# Fitting an antibody to a Sinorhizobium peptidase A2 protein

The binder covers a patch of strands and adjoining loops on a Peptidase A2 domain-containing protein from Sinorhizobium, where charged and hydrophobic side chains lie close together.

Target sequence: MSKEILMPKTLTLTRESDRDTIYIPIHVFDVGYTKSGELAAELDTGNDHTCIRQNVFDAIGLVADGRMIQVNGVTGGAAGRTARISIGIETANGHKIKISNHEVVVLPTMTCNVLFGRDMLEFFDVAITRGGTTVLTFD

Starting antibody Fv: VH: EVQLLESGGGLVQPGGSLRLSCAASGFIISNFIMSWVRQAPGKGLEWVSAISANVGDTYYADSVKGRFTISRDNSKNTLYLQMNSLRAEDTAVYYCAKRSFDYNYWGQGTLVTVSS VL: DIQMTQSPSSLSASVGDRVTITCRASQSIDDELNWYQQKPGKAPKLLIYAASKLQSGVPSRFSGSGSGTDFTLTISSLQPEDFATYYCQQNYDGVRLTFGQGTKVEIK

Predicted starting complex, target first:
């Protein structure tokens, strides 16, 4: 009896210094895939929510129409509005990872464009290795 | 804003060499699949070469294998196509392309003419 | 490689006509089919992605349909600015891009 074997999808990120920020290139879409944008997301194991800065969210033409919530952590307890979006991540060879209808928090002020929180990290095995390599594995 | 600017095209004799450049802005080229696509005068679009995101594996059309080399310089955010042993059938406009999940962004192209 | 067969190779039409162009893939590519418009001396301009999704700023007279292997671009009412060459392009393989042969749309 044989099962169809699914190959894991991996994303390998490199950086010049181990102290440099780990950035994940992401694609964000509205639910209907009529609007899209490319953003660099800062990996943030210290945040339970994925957050997007209001100005880049608006520039893509996305709409945050969800509930108001309080986000604690890097921003010191800022209030934000939730949105449902789809997030795409592309491997080195063009394999696509789609996480549809994902709840994110839109914040008016952030030091980066996107914080890639534990809500998104839960979909991956994450290996951070000294010498500047980070590997995300999706299965 | 994603911008791609090709340069380095020109007139060259058969057997000669040229290096094309594609200066990228608005994104980090090592994070995306980058491609060269060419179009001979009055003909369709033909894929030439690609370099994968991050790891940088290289791929070539059979018509150019062993003669062309794709590379990138991440410090200059620039993609290159080294073209050696050029032939008349390599005459084309060469476009740089950046993959963006569902489609590609394109430069305006640079003309390469291979003629005796 | 995924081969794309496009038809017709050329057509002549009048302003206001409905124009239909077809594209067939040599294997299933799900909905991963893009349509481009190209005018002489210009880079290709994206019209449709994911078989049916209209790119921002593209007039609604352009539409796309299909999935699997058979795809169609339709211009519902041809305008003078629409005479150009149209290409389909599979997006299924992000490394090895392949294109249809093109369809030249001529006025008259």
């Amino acid at each position: 009896m044989s099962k169809e074997i699914l190959m894991p999808k991996t994303l390998t990120l490199t950086r010049e210094s181990d102290r440099d920020t780990i950035y994940i290139p992401i694609h964000v879409f509205d639910v209907g895939y009529t609007k899209s944008g490319e953003l660099a997301a800062e990996l943030d194991t210290g945040n339970d929510h994925t957050c997007i800065r209001q100005n880049v969210f608006d520039a893509i033409g996305l709409v945050a129409d969800g509930r108001m919530i309080q986000v604690n952590g890097v921003t010191g307890g800022a209030a934000g509005r939730t949105a449902r979006i789809s997030i795409g991540i592309e491997t080195a060879n063009g394999h696509k990872i789609k996480i549809s209808n994902h709840e994110v928090v839109v914040l008016p002020t952030m030091t980066c464009n996107v914080l890639f929180g534990r809500d998104m990290l839960e979909f991956f095995d994450v290996a951070i290795t000294r010498g500047g390599t980070t590997v995300l594995t999706f299965d | 804003e994603v911008q791609l600017l090709e340069s380095g095209g020109g007139l060259v004799q058969p057997g000669g060499s040229l290096r094309l450049s594609c200066a990228a802005s608005g994104f980090i080229i090592s994070n995306f699949i980058m491609s060269w696509v060419r179009q001979a005068p009055g003909k369709g679009l033909e894929w030439v070469s690609a370099i994968s995101a991050n790891v940088g594996d290289t791929y070539y059309a059979d018509s150019v294998k062993g003669r062309f080399t794709i590379s990138r310089d991440n410090s200059k955010n620039t993609l290159y196509l080294q073209m050696n042993s050029l032939r008349a059938e390599d005459t084309a406009v060469y476009y740089c392309a950046k993959r963006s999940f569902d489609y590609n962004y394109w430069g305006q192209g640079t003309l390469v003419t291979v003629s005796s | 490689d995924i081969q794309m067969t496009q038809s017709p190779s050329s057509l002549s039409a009048s302003v206001g006509d409905r124009v239909t162009i077809t594209c067939r893939a040599s294997q299933s590519i799900d909905d991963e089919l893009n349509w481009y418009q190209q005018k002489p001396g210009k880079a290709p301009k994206l019209l449709i992605y994911a078989a049916s999704k209209l790119q921002s700023g593209v007039p609604s007279r352009f539409s796309g349909s299909g999935s699997g292997t058979d795809f169609t671009l339709t211009i519902s009412s041809l305008q003078p600015e629409d005479f150009a060459t149209y290409y389909c392009q599979q997006n299924y393989d992000g490394v090895r891009l392949t294109f249809g042969q093109g369809t030249k749309v001529e006025i008259k």

Numbering is sequential along each chain. All structures and outcomes here come from computational prediction, not measurement. Each mutant is built from and compared with the reference, the best design so far, which is initially the starting antibody.

## The heavy-chain loops over the target's strands

What does heavy-chain S100P do? This CDR-H3 serine hydrogen-bonds to target E38.

Result: The mutant is predicted to bind much more weakly, and its placement is uncertain. Proline removes the hydroxyl and constrains the backbone, and either could matter.

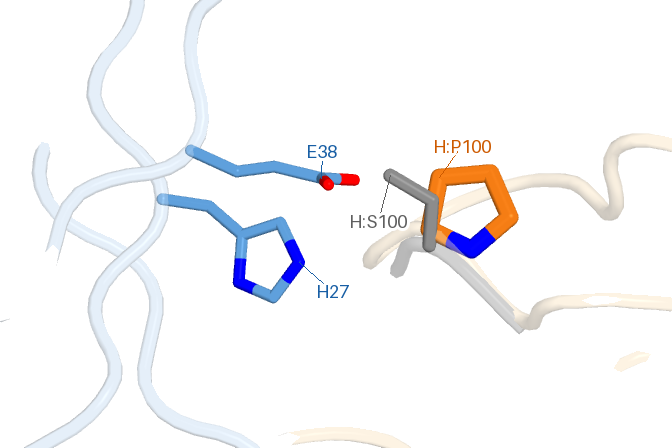
Heavy-chain S100P near target H27 and E38, with the old side chain gray, the new one orange and target residues blue. Only one of the repeated predictions is pictured each time, with dashes for its possible hydrogen bonds; the text follows the consensus of the predictions, so the two can differ.

What about heavy-chain R99H, S100Q and F101V with light-chain N91Q? In CDR-H3, R99 forms a salt bridge with target E90, while F101 lies against target H27, F29, G88, I89, K96 and K98. Light-chain N91 grazes target K96.

Result: Predicted binding is far weaker, with no reliable pose. Valine probably cannot cover the phenylalanine's broad patch, though no single mutation can be blamed.

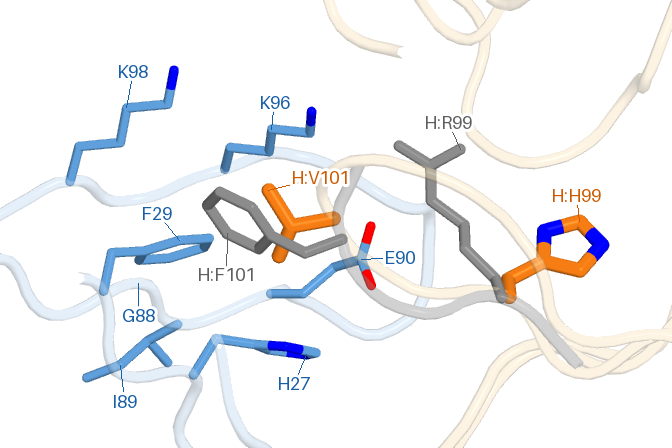
Heavy-chain F101V and R99H, overlaid on the reference pose near target H27, F29, E90 and K96.

How do heavy-chain S52Y, K98L and F101N fare with light-chain K53V? Besides the F101 patch, these involve heavy-chain S52 against target A92, heavy-chain K98 paired with target E38, and light-chain K53 against target Y33.

Result: This combination is expected to bind much more weakly and cannot be placed confidently. Removing a complementary charge and an aromatic ring together is a plausible cause.

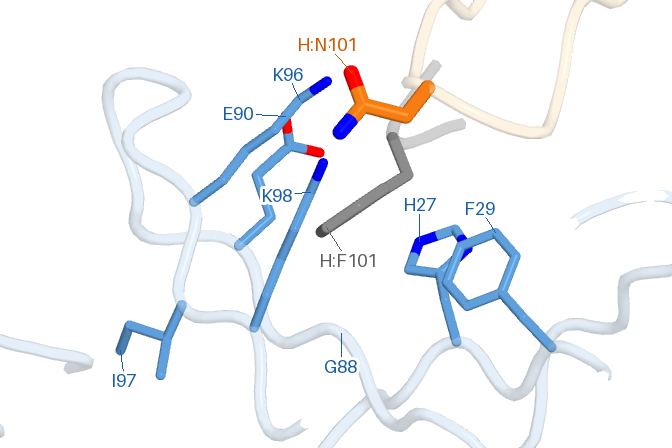
Heavy-chain F101N, overlaid on the reference pose near target H27, F29, K96 and K98.

Does heavy-chain I33L matter? The CDR-H1 isoleucine rests on target loop residues A92 and N93.

Result: Leucine is predicted to make the antibody bind much more weakly, leaving its pose unclear. Since size and hydrophobicity hardly change, side-chain branching may be important here.

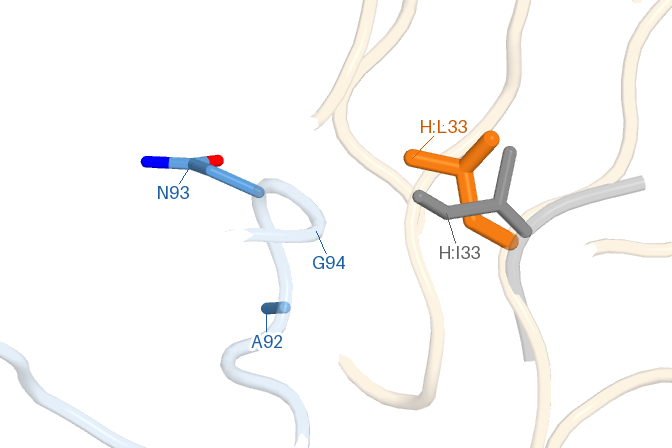
Heavy-chain I33L beside target A92, N93 and G94.

## The charged contacts and their surroundings

What follows from heavy-chain F32K, Y59R and S100T with light-chain K53N? Heavy-chain F32 and S100 contact target E38, heavy-chain Y59 hydrogen-bonds to target N93, and light-chain K53 meets target Y33.

Result: The mutant is predicted to bind more weakly. The new lysine pairs with target E38, but the other replacements make little contact, and heavy-chain N31 and N54 let go of target P25 and T12. The added salt bridge apparently cannot repay those losses.

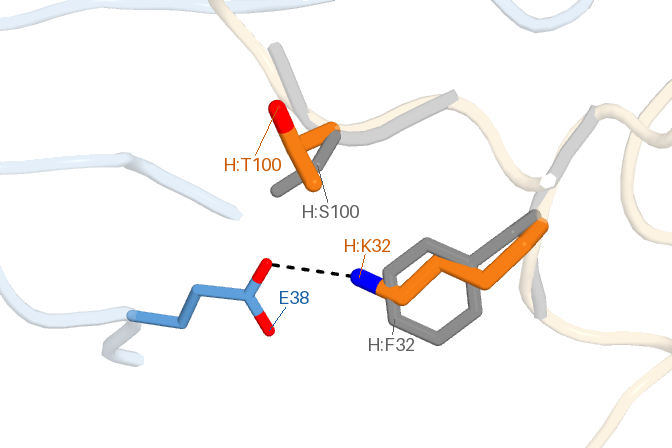
Heavy-chain F32K and S100T near target E38, with the reference overlaid on the mutant's pose.

What if heavy-chain F32D and R99F accompany light-chain Y49F and N91K? The original residues meet, respectively, target E38, E90, the Y33 backbone and, faintly, K96.

Result: Much weaker binding is predicted, without a dependable pose. Possible causes include placing an acid beside target E38 and removing both the arginine's charge and the framework tyrosine's hydrogen-bonding hydroxyl.

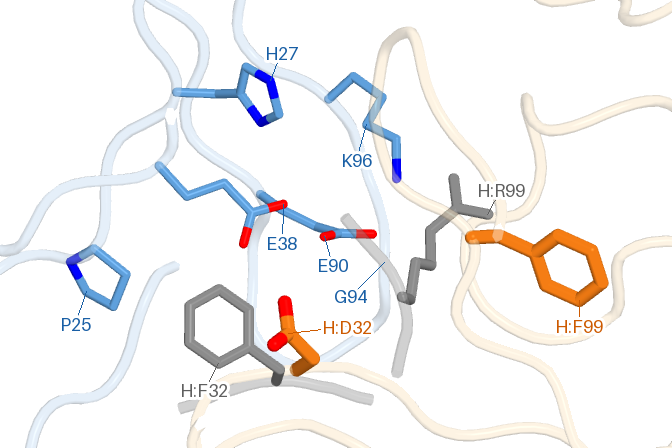
Heavy-chain R99F and F32D near target P25, E38, E90 and K96.

What does light-chain G94S change? This CDR-L3 glycine has no consistent target contact.

Result: The antibody is computed to bind much more weakly, and its position is unresolved. Contacts do not explain this, but the loop may need a backbone shape that favors glycine.

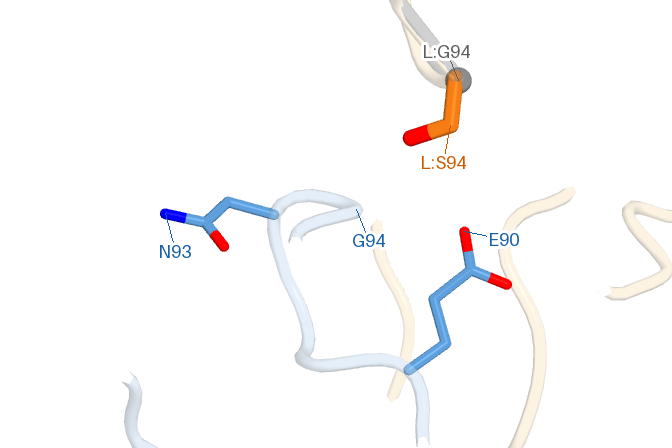
Light-chain G94S near target E90, N93 and G94.

How about heavy-chain R99Y, S100A and Y103R with light-chain E32S? Heavy-chain R99 and S100 engage target E90 and E38, while Y103 makes no lasting contact. Light-chain E32 forms a salt bridge with target K96.

Result: This mutant is also predicted to bind far more weakly, with no trustworthy pose. Stripping partners from the target's charged residues is a likely contributor.

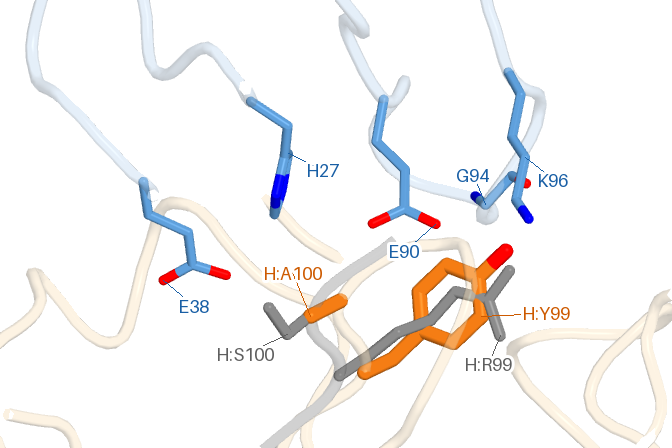
Heavy-chain R99Y and S100A, overlaid on the reference pose near target E38, E90 and K96.

What does heavy-chain R99K do alone? The arginine lies against target E90 and pairs with its charge, but also sits near the positive target K96.

Result: With lysine, the design is expected to bind more weakly. The salt bridge survives and the like-charge contact disappears, but packing against target E90 is lost, as is the backbone hydrogen bond between heavy-chain A53 and target A92. Arginine's broad, flat end seems to supply more than charge.

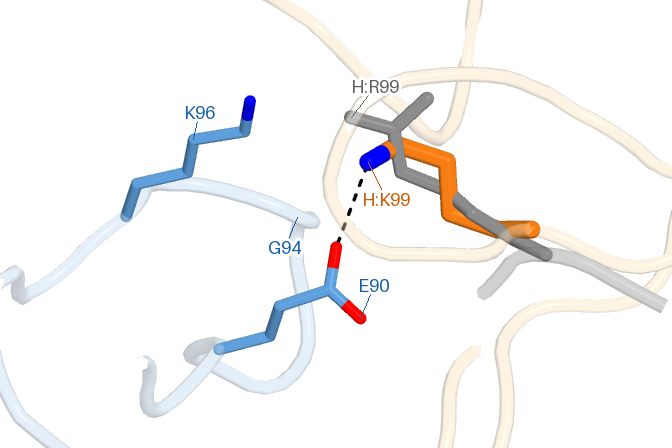
Heavy-chain R99K near target E90, G94 and K96.

## CDR-H3 and its neighbors

What is the effect of heavy-chain D102L? The aspartate forms a salt bridge with target K96.

Result: The mutant is predicted to bind more tightly and becomes the reference. Leucine settles against target F29 and Y33, and light-chain E32 gains a salt bridge to target K98. Covering aromatic surface probably outweighs the lost charge pair, especially as light-chain E32 still partners target K96.

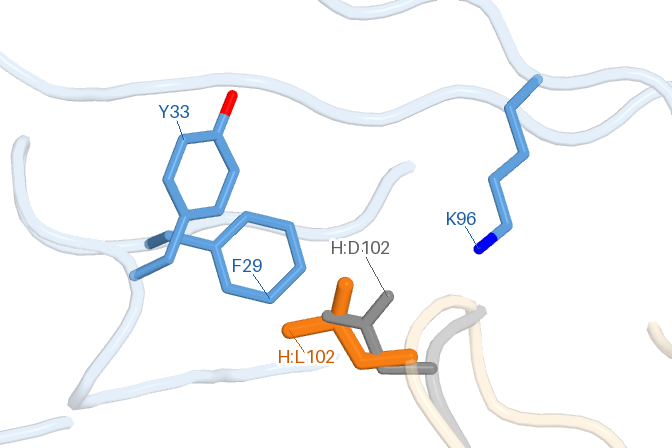
Heavy-chain D102L near target F29, Y33 and K96.

What happens with heavy-chain I28T and Y103G plus light-chain N91L and V95P? Heavy-chain I28 has no regular contact, and Y103 now brushes target S36. Light-chain N91 grazes target K96, and V95 rests on target N93.

Result: Predicted binding is much weaker. Proline scarcely reaches target N93, heavy-chain S100 loses its hydrogen bond to target E38, and heavy-chain L102 leaves target Y33. The new glycine and proline may reshape their loops, though neither is tested alone.

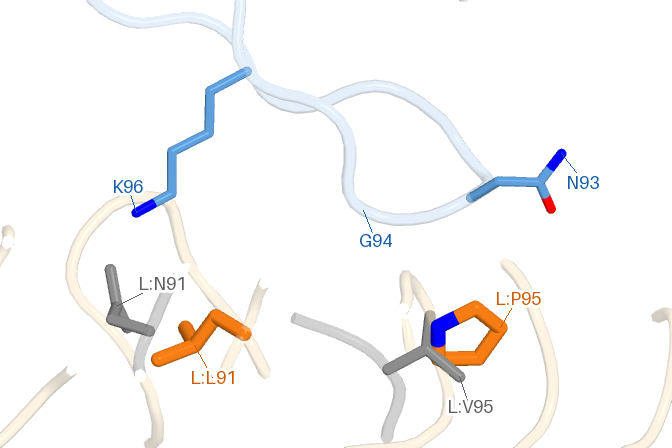
Light-chain V95P and N91L near target N93, G94 and K96.

How do heavy-chain S52Y, R99Y, S100Y and Y103Q fare together? The old residues meet target A92, E90, E38 and, lightly, S36, respectively.

Result: The design is modelled to bind much more weakly. New contacts do form, with heavy-chain Y100 hydrogen-bonding to the backbone of target P25 and E90. However, the salt bridge to target E90 disappears, as does heavy-chain L102's contact with target Y33. Added bulk apparently cannot replace these interactions.

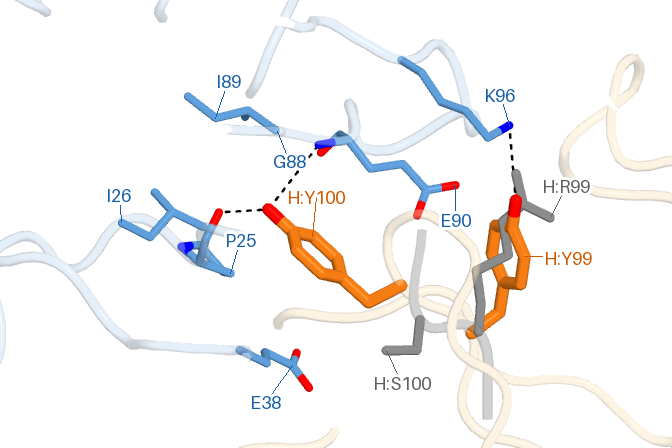
Heavy-chain S100Y and R99Y near target P25, E38, E90 and K96.

## CDR-H2 and the light-chain edge

What comes of heavy-chain F27N and N54Y with light-chain E32D and Q55K? Heavy-chain N54, in CDR-H2, hydrogen-bonds to the target T12 backbone, and light-chain E32 pairs with target K96 and K98. The other two have no stable contact.

Result: This mutant is predicted to bind more tightly, so all four mutations join the reference. Heavy-chain Y54 nestles against target L11, L13, P25 and A92 and hydrogen-bonds to the target E90 backbone. Heavy-chain N27 hydrogen-bonds to target E38. Light-chain D32 keeps only the salt bridge to target K96, and light-chain K55 stays unengaged. Tyrosine looks well suited to its hydrophobic patch, but the gain belongs to the group.

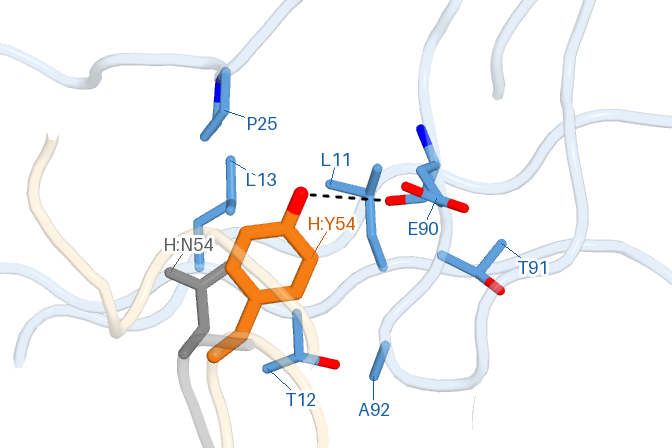
Heavy-chain N54Y near target L11, L13, P25, E90 and A92.

What does light-chain N91I do? In the current reference, this CDR-L3 residue hydrogen-bonds through its backbone to target K96.

Result: Tighter binding is predicted, and the mutation is carried forward. Isoleucine makes no persistent target contact, so the contacts leave the gain unexplained.

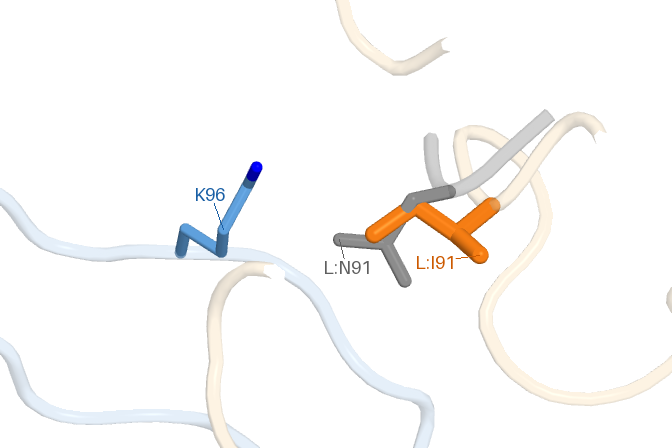
Light-chain N91I near target K96.

What about heavy-chain Y54V? The tyrosine covers target L11, L13, P25 and A92 and bonds to the target E90 backbone.

Result: The mutant is expected to bind much more weakly, so tyrosine stays. Valine only skims target T12, L13 and T14. Hydrophobicity alone seems insufficient without tyrosine's reach, and perhaps its hydroxyl.

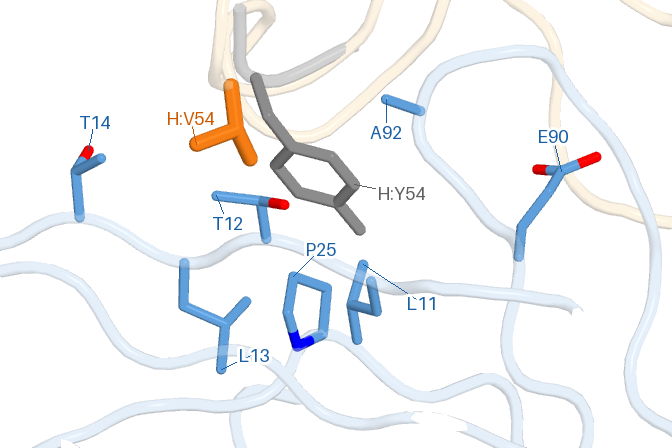
Heavy-chain Y54V near target L11, T12, L13, T14 and P25.

## The whole interface

The best design carries heavy-chain F27N, N54Y and D102L with light-chain E32D, Q55K and N91I. It is predicted to bind much more tightly than the starting antibody, with a confidently modelled interface.

Final sequence: VH: EVQLLESGGGLVQPGGSLRLSCAASGNIISNFIMSWVRQAPGKGLEWVSAISAYVGDTYYADSVKGRFTISRDNSKNTLYLQMNSLRAEDTAVYYCAKRSFLYNYWGQGTLVTVSS VL: DIQMTQSPSSLSASVGDRVTITCRASQSIDDDLNWYQQKPGKAPKLLIYAASKLKSGVPSRFSGSGSGTDFTLTISSLQPEDFATYYCQQIYDGVRLTFGQGTKVEIK

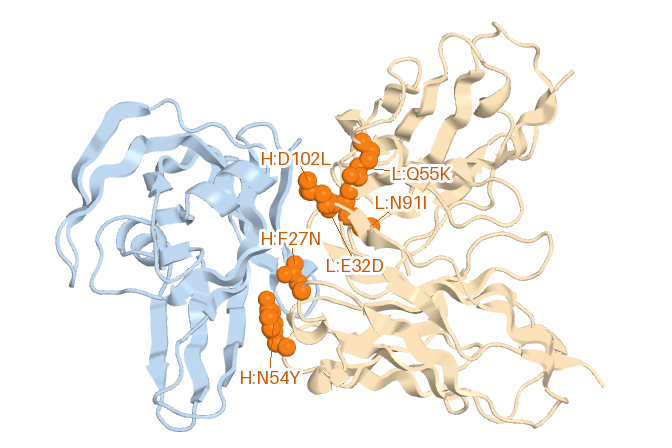
The final complex, with the target pale blue, the binder pale orange and side chains that differ from the start as orange spheres.

The predictions favor a binder that covers the target's hydrophobic patches. On the heavy chain, that means tyrosine at 54 for target L11, L13 and P25, leucine at 102 for target F29 and Y33, and isoleucine at 33 for target A92 and N93. Heavy-chain F101 also appears central, although it is only ever replaced alongside other residues.

They also favor keeping partners for the target's charges: heavy-chain R99 for target E90, heavy-chain K98 and a small hydrogen-bonding S100 for target E38, and an acid at light-chain 32 for target K96. In CDR-L3, they prefer isoleucine at 91 and glycine at 94, although neither holds a target contact. They argue against shrinking heavy-chain Y54, putting proline at heavy-chain 100, crowding CDR-H3 with tyrosines, or assuming that a conservative swap is harmless.